# Designing an antibody Fv against a Paenibacillus redoxin domain-containing protein

The chosen site on this Paenibacillus redoxin domain-containing protein posed a problem of mixed chemistry. Its helices and loops placed nonpolar side chains beside acidic and basic ones, so an antibody Fv had to cover greasy surface without stranding the neighbouring charges.

Target sequence: MKNVENGQKIGELIPDKSYITQHNTTLNLRAIRKRKVLFFISLHCVRCIDLLPEIKKVREPNTEILLFSSADQEDLQELDHFFQQKISIVSLSREQAKLDFQVYDYPFCVVADTSHCIYSKGAAYNAVDVMELIHHRGGSKFLKMFGKRI

Starting Fv: VH: QVQLQQSGPGLVKPSQTLSLTCGISGDSDPDTIYLDNWLRQSPSRGLEWLGRTIYIEVFFNDYAVSMKSRITINPDTSRNQFSLQLNSVTPEDTAVYYCARLESRRTPTKFSKSQVWGRGTLVTVSS VL: QSVLTQPPSASGTPGQRVTISCSGSSSNIGGFDVNWYQQVPGKPPKLLIYYDSSRPSGVSDRFSGSKSGTSASLAISGLQSEDEADYYCEAPDGDDLSSVFGGGTKLTVL

Here is the predicted structure of the unmutated complex.
């Protein structure tokens, strides 16, 4: 079995698609004119559960945080309450995540710029990992693995 | 130190509801993530996860797909316990039932995990 | 029929290193973390490894976990008589199974 790269390639655009939020409103990803930080999680995954409070800690100007959860639309209310209604949450089945974003492994984080171009992606397990993905040009995952700083 | 005390009947008739309770004693940290699980174990099916309630400021439920139509797990903070209800049981539901709490504590680099288990309750489903 | 496949038994002599395999698919081990449990007869299971390779406090560093592709492995070094137990792997499954266990491996210390 071949290993498949997780997530769309760096340099690709995020999908030109609309999604239904936890409030049953339409969210068009390409209508967002901020940096976009997309999280992919499953509540069946303990490591994803651990990440939820860490996502809550992320603070970055001109940035929209979006959570794609494999949970059913009905179950998003608890997540919405946890996030104090401050982020958009989308029910996205594992199959839709594969089709739309090429995401296979959870948890996962994708970062796109204001022009919708993916410039950073990776597994994120805490808020530090997320900030490193957001500021990719200042700290490579490869350089972090060797313990170097820039 | 957290400890878990299970209670509930050991014999249930087919088509009835299996009800078990797991009491939690000892010190709990309100800023810690708690996953309160129900599992079961039988010679024919091995170890099976049934579902859990998750506490991170609020409660979430997470059920095994195969159980979702029959299972309810309820936290009860006033009694410091959580319960399992499994509807419409059959002899195939005969097993040792366990409750287990997984704690997740934030450290500077990652989460530290610890887990405690109840002693188990043999539940026999028979006429 | 366990979703995760383990050998039903394993054995070793004191001081040796033993490995226990766990085979899954891209929907479970390939996409999510693996946990390992030890169960001494007559007792409930005990968490041994989480996050593929991390140990809870109080678990000996003789136990180690690893993952490659859709397979995971538990290694026990410096085998001791008290390691005689059943060992289970566990992982989330993304194809409508929530959390799945292997069938267990009975370890005998000779």
């Amino acid at each position: 079995m071949k290993n498949v790269e997780n997530g769309q390639k760096i340099g690709e655009l995020i999908p030109d698609k609309s999604y239904i939020t936890q409030h049953n409103t339409t969210l068009n990803l390409r209508a967002i004119r901020k940096r976009k930080v997309l999280f992919f999680i499953s509540l069946h995954c303990v490591r994803c559960i651990d990440l939820l409070p860490e996502i809550k800690k992320v603070r970055e100007p001109n940035t929209e945080i979006l959570l794609f959860s494999s949970a059913d639309q009905e179950d998003l209310q608890e997540l919405d309450h946890f996030f104090q209604q401050k982020i958009s949450i989308v029910s996205l089945s594992r199959e839709q995540a594969k089709l739309d974003f090429q995401v296979y492994d959870y948890p996962f984080c994708v970062v796109a710029d204001t022009s919708h171009c993916i410039y950073s992606k990776g597994a994120a397990y805490n808020a530090v990992d997320v900030m490193e993905l957001i500021h990719h040009r200042g700290g490579s995952k490869f350089l972090k693995m060797f313990g170097k700083r820039i | 130190q957290v400890q878990l005390q299970q209670s509930g009947p050991g014999l249930v008739k087919p088509s009835q509801t299996l009800s078990l309770t797991c009491g939690i004693s000892g010190d709990s940290d309100p800023d810690t993530i708690y996953l309160d699980n129900w599992l079961r174990q039988s010679p024919s099916r091995g170890l099976e996860w049934l579902g859990r309630t998750i506490y991170i400021e609020v409660f979430f439920n997470d059920y095994a797909v195969s159980m979702k139509s029959r299972i309810t797990i309820n936290p009860d903070t006033s009694r410091n316990q959580f319960s399992l209800q499994l509807n419409s049981v059959t002899p195939e539901d005969t097993a040792v039932y366990y409750c287990a709490r997984l704690e997740s504590r934030r450290t500077p680099t990652k989460f530290s995990k610890s887990q405690v288990w109840g002693r188990g309750t043999l539940v026999t489903v028979s006429s | 029929q366990s979703v995760l496949t383990q050998p039903p038994s394993a054995s070793g002599t004191p001081g040796q290193r033993v490995t226990i395999s766990c085979s899954g698919s891209s929907s479970n081990i390939g996409g999510f973390d693996v946990n390992w449990y030890q169960q001494v007869p007559g007792k409930p299971p005990k968490l041994l490894i989480y996050y593929d390779s991390s140990r809870p406090s109080g678990v000996s560093d003789r136990f180690s976990g690893s993952k490659s592709g859709t397979s995971a492995s538990l290694a026990i070094s410096g085998l001791q008589s008290e390691d005689e137990a059943d060992y289970y792997c566990e992982a989330p499954d993304g194809d409508d199974l929530s959390s799945v266990f292997g069938g267990g491996t009975k370890l005998t210390v000779l």

All structures and effects described here were computed from models of the binding interface, and none was measured. Binder residues carry HC (heavy chain) or LC (light chain), unprefixed residues belong to the target, and numbering is sequential along each chain. Each candidate was built on and compared with the current lead, initially the starting Fv.

## HC L to F at position 35

Changing L to F at HC position 35, in CDR-H1, was predicted to improve binding. Both residues rested against V46 and I49, so the larger ring probably filled the same hydrophobic patch more completely. This candidate became the current lead.

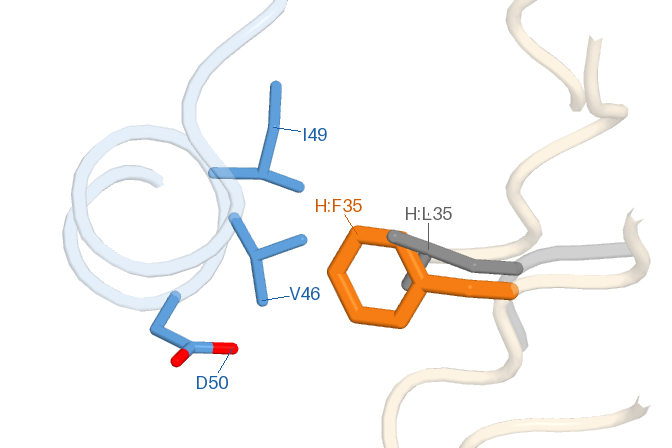
HC L to F at position 35 beside V46, I49 and D50, with the old side chain gray, the new one orange and target residues blue. Throughout, dashed lines are the polar contacts of just the one model drawn; a bond that most other predictions lack is treated as absent in the text.

## HC F to N at position 111

With F to N at HC position 111, in CDR-H3, computed binding was essentially unchanged. The ring had lain against D50, whereas asparagine only grazed it, and HC I33 also lost contact with D50. Aromatic packing on this acidic residue apparently contributed little, and the lead was retained.

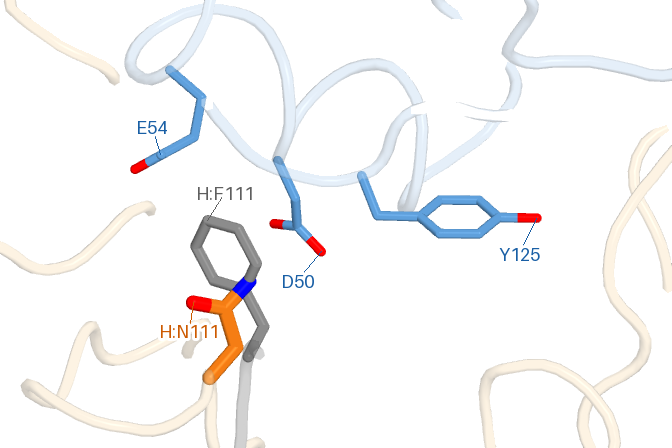
HC F to N at position 111, with D50, E54 and Y125.

## HC V to Q at position 58, S to L at position 104 and F to Y at position 111

Three HC mutations, V to Q at position 58 (CDR-H2), S to L at position 104 and F to Y at position 111 (both CDR-H3), had a strongly negative predicted effect. HC Q58 still met H81 and F82, but HC L104 traded a hydrogen bond to D50 for contact with V46, and HC Y111 scarcely reached D50. D50 also lost its salt bridge with HC K113 and hydrogen bond with LC Y51, while LC P92 left C45. Stripping a carboxylate of several polar partners was a plausible cause, although no single mutation could be blamed.

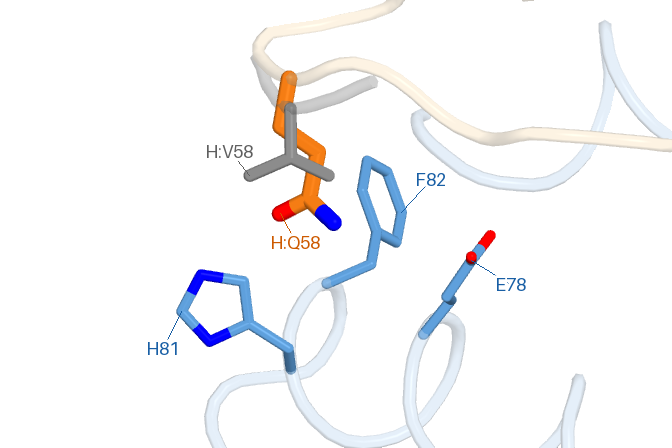
HC V to Q at position 58, with E78, H81 and F82.

## LC F to A at position 32

Computed binding went down with F to A at LC position 32, in CDR-L1. The ring had covered S42, C45 and Y106, while alanine made no lasting contact. The LC G31 backbone hydrogen bond with Y106, the HC K68 salt bridge with D72 and LC P92 packing on H44 also disappeared. New contacts with L43 and R94 did not compensate, suggesting that the ring helped seat the Fv against these loops.

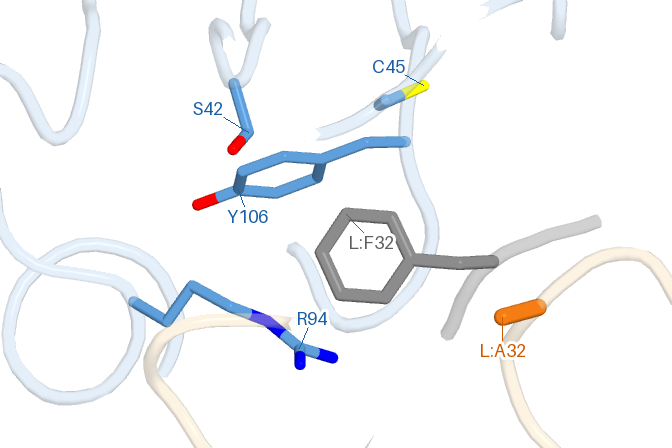
LC F to A at position 32, with S42, C45, R94 and Y106.

## HC F to S at position 60

The mutation F to S at HC position 60, in CDR-H2, was expected to reduce affinity. Serine formed a hydrogen bond with E78 but surrendered the ring's packing against E78 and L79. One polar bond seemed a poor exchange for that nonpolar cover.

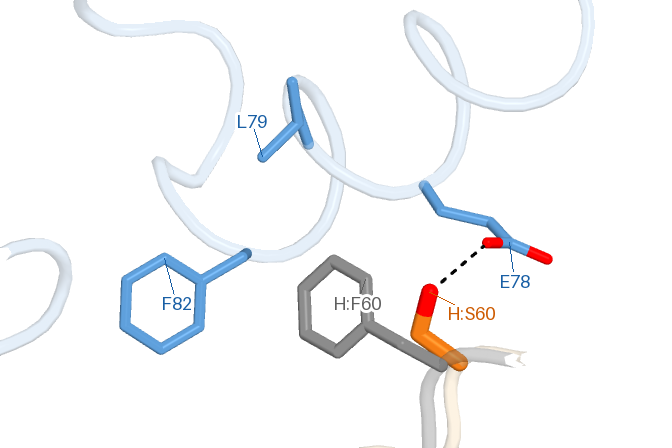
HC F to S at position 60, with E78, L79 and F82.

## HC V to S at position 58 and F to W at position 111, LC Y to A at position 51

Combining V to S at HC position 58, F to W at HC position 111 and Y to A at LC position 51 (CDR-L2) had a neutral predicted effect. HC S58 no longer held H81 or F82, and LC A51 gave up both packing on R47 and a hydrogen bond to D50. HC W111 kept the D50 contact. Either the lost interactions mattered little or tryptophan offset them, and the lead stayed as it was.

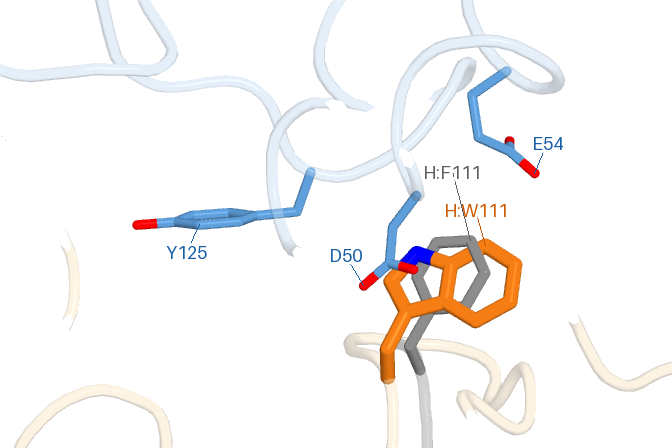
HC F to W at position 111, with D50, E54 and Y125.

## HC I to T at position 33, LC D to G at position 33 and P to L at position 92

Together, I to T at HC position 33 (CDR-H1), D to G at LC position 33 (CDR-L1) and P to L at LC position 92 (CDR-L3) were predicted to impair binding. HC I33 had spanned I49, D50 and P53, but threonine merely brushed I49. Glycine removed the salt bridge with R47, while LC L92 preserved contact with H44 and C45. Salt bridges from HC K68 to D72 and HC R106 to E54 also vanished. Both lost packing and lost charge pairing may have contributed, but the mutations were not separated.

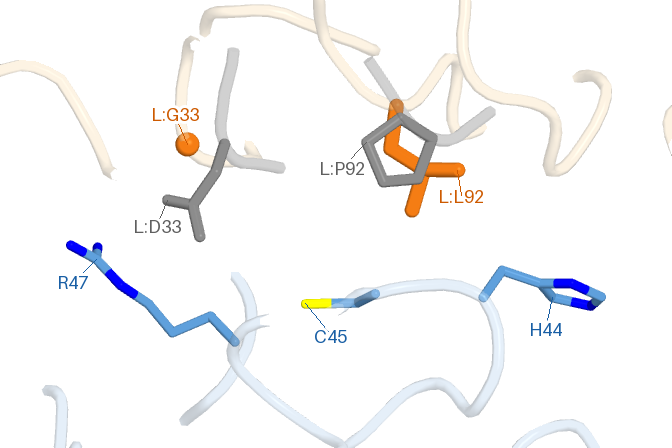
LC P to L at position 92 and D to G at position 33, with H44, C45 and R47.

## HC F to P at position 60

Computed binding fell sharply with F to P at HC position 60. No reliable bound arrangement emerged, so new contacts could not be assigned. Proline restricts the backbone and lacks an amide hydrogen, and it may have distorted CDR-H2 besides removing the ring from E78 and L79.

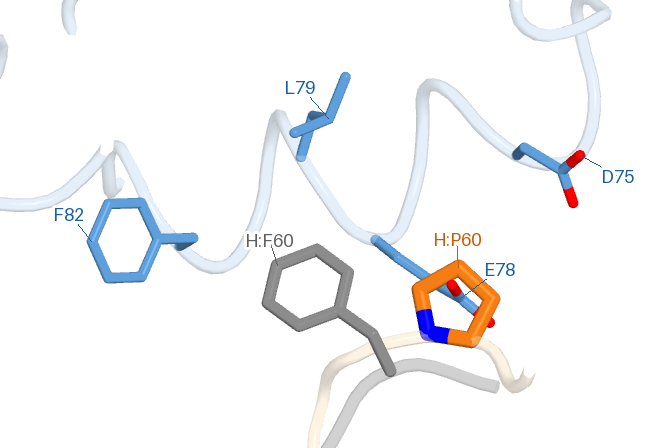
HC F to P at position 60, laid onto the earlier design's pose, with D75, E78, L79 and F82.

## HC F to W at position 111

On its own, F to W at HC position 111 left expected affinity about level, and it was not adopted. Tryptophan lay against D50 as phenylalanine had. This made it less likely that tryptophan had masked a substantial cost from HC S58 and LC A51 earlier.

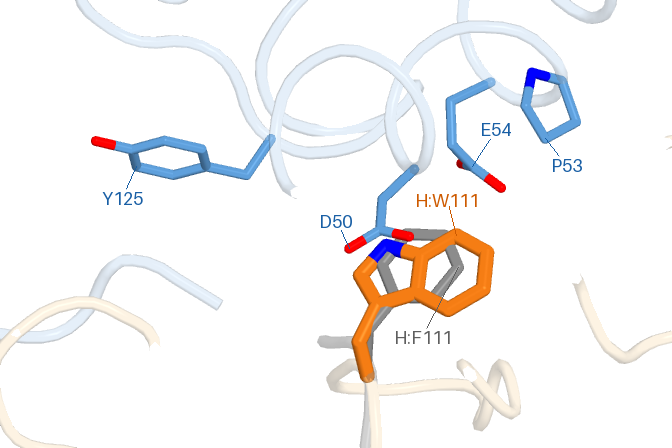
HC F to W at position 111, with D50, P53, E54 and Y125.

## HC S to K at position 104

The predicted effect of S to K at HC position 104 was negligible, leaving the lead in place. Despite its positive charge, lysine found no stable partner, and the hydrogen bond to D50 was lost. HC F111 also left D50, while HC R106 lost both its salt bridge with E54 and its proximity to the like-charged K57. Relief of that repulsion may have balanced the losses.

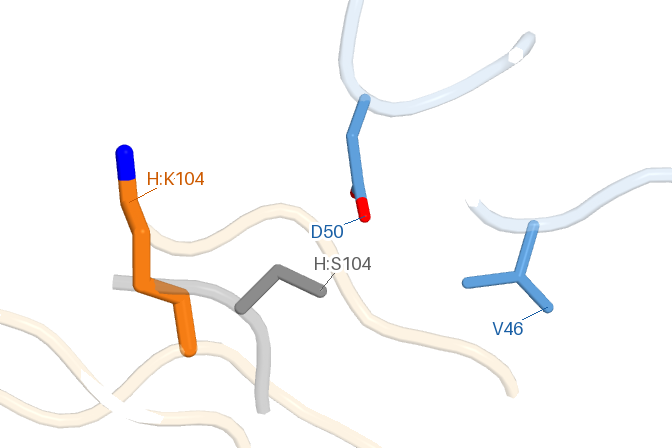
HC S to K at position 104, with V46 and D50.

## HC F to W at position 60

Introducing F to W at HC position 60 made no appreciable difference to computed binding, and the lead was kept. The indole added L43, I49, L52 and F82 to the existing E78 and L79 contacts, while HC D62 stopped packing on H44. A broader footprint thus brought no predicted gain, perhaps because its bulk disturbed the neighbours.

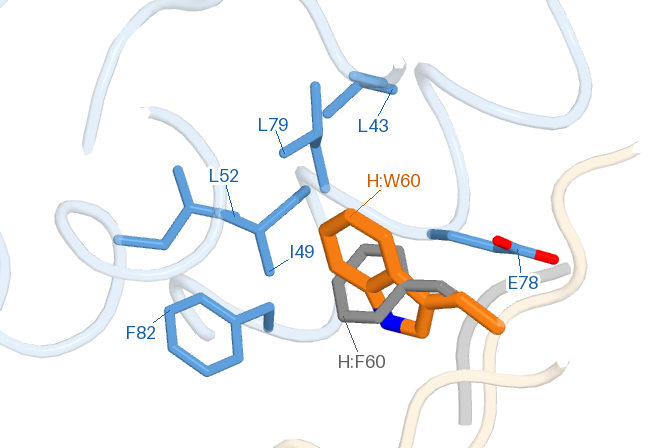
HC F to W at position 60, with L43, I49, L52, E78, L79 and F82.

## HC F to H at position 111

Expected affinity held steady with F to H at HC position 111, which was not carried forward. Histidine maintained the packing on D50, although HC I33 lost its own. The position appeared tolerant of both size and polarity.

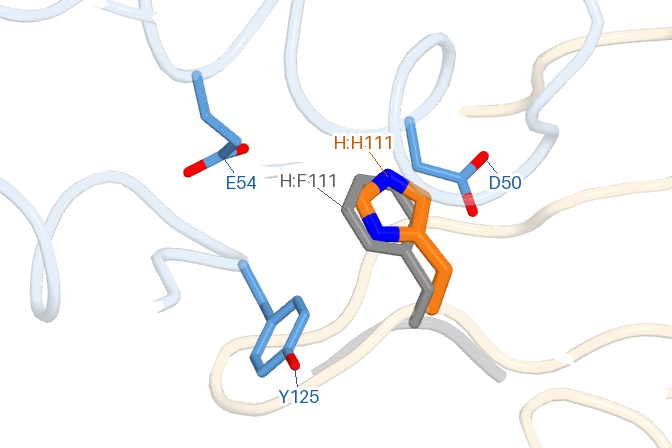
HC F to H at position 111, with D50, E54 and Y125.

## HC F to L at position 60

Computed binding went up with F to L at HC position 60. Leucine kept L79 and released E78, which HC V58 picked up, while HC I33 lost D50. Given the serine, proline and tryptophan results, the position seemed to suit a moderately sized hydrophobic residue that left the backbone unconstrained. This candidate, also carrying HC F35, became the current lead.

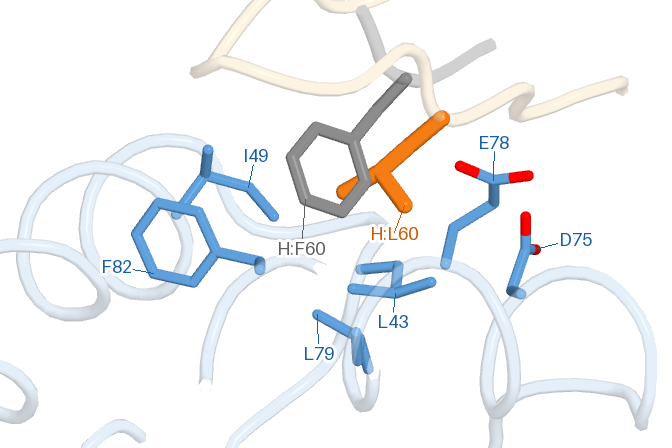
HC F to L at position 60, with L43, I49, D75, E78, L79 and F82.

## HC F to N at position 111 and K to H at position 113, LC L to E at position 97

The combination of F to N at HC position 111, K to H at HC position 113 (both CDR-H3) and L to E at LC position 97 (CDR-L3) was expected to enhance affinity, and it became the current lead. HC N111 added a hydrogen bond to its packing on D50. HC H113 replaced the salt bridge to D50 with a hydrogen bond and also met V46. LC E97 reached H44, where leucine had made no persistent target contact, and HC R52 gained hydrogen bonds to the L43 and H44 backbone. A better-fitting polar network was a reasonable explanation, but no mutation could be credited individually; asparagine alone had been neutral in an earlier lead.

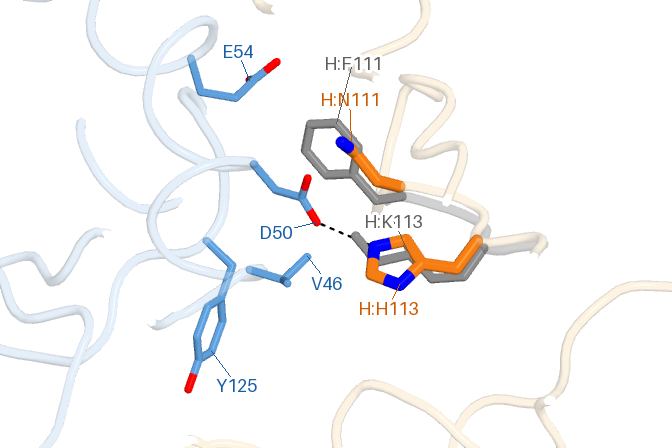
HC F to N at position 111 and K to H at position 113, with V46, D50, E54 and Y125.

## The resulting design

The best design overall carried HC F35, HC L60, HC N111, HC H113 and LC E97. Its interface was modelled with confidence, and its predicted binding far exceeded that of the starting Fv.

Final Fv: VH: QVQLQQSGPGLVKPSQTLSLTCGISGDSDPDTIYFDNWLRQSPSRGLEWLGRTIYIEVFLNDYAVSMKSRITINPDTSRNQFSLQLNSVTPEDTAVYYCARLESRRTPTKNSHSQVWGRGTLVTVSS VL: QSVLTQPPSASGTPGQRVTISCSGSSSNIGGFDVNWYQQVPGKPPKLLIYYDSSRPSGVSDRFSGSKSGTSASLAISGLQSEDEADYYCEAPDGDDESSVFGGGTKLTVL

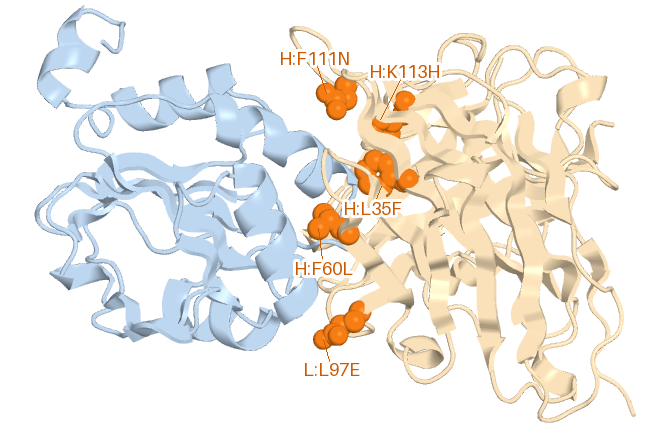
The whole final complex, with the target pale blue, the binder pale orange and side chains differing from the start as orange spheres.

## What the target wanted from a binder

The predictions favored hydrophobic anchors in three places: an aromatic ring at HC position 35 over V46 and I49, another at LC position 32 against S42, C45 and Y106, and leucine at HC position 60 beside L79. Around D50, the best model used hydrogen bonds from HC S104, HC N111, HC H113 and LC Y51, although positions HC 104, HC 111 and LC 51 each tolerated some substitution. It also retained HC I33 on I49 and P53, and salt bridges from LC D33 to R47, HC E57 to K56 and HC K68 to D72, none tested alone.

The predictions argued against serine and especially proline at HC position 60, against alanine at LC position 32 and, more tentatively, against removing several polar partners of D50 at once. Extra aromatic bulk at HC positions 60 and 111 offered no computed advantage.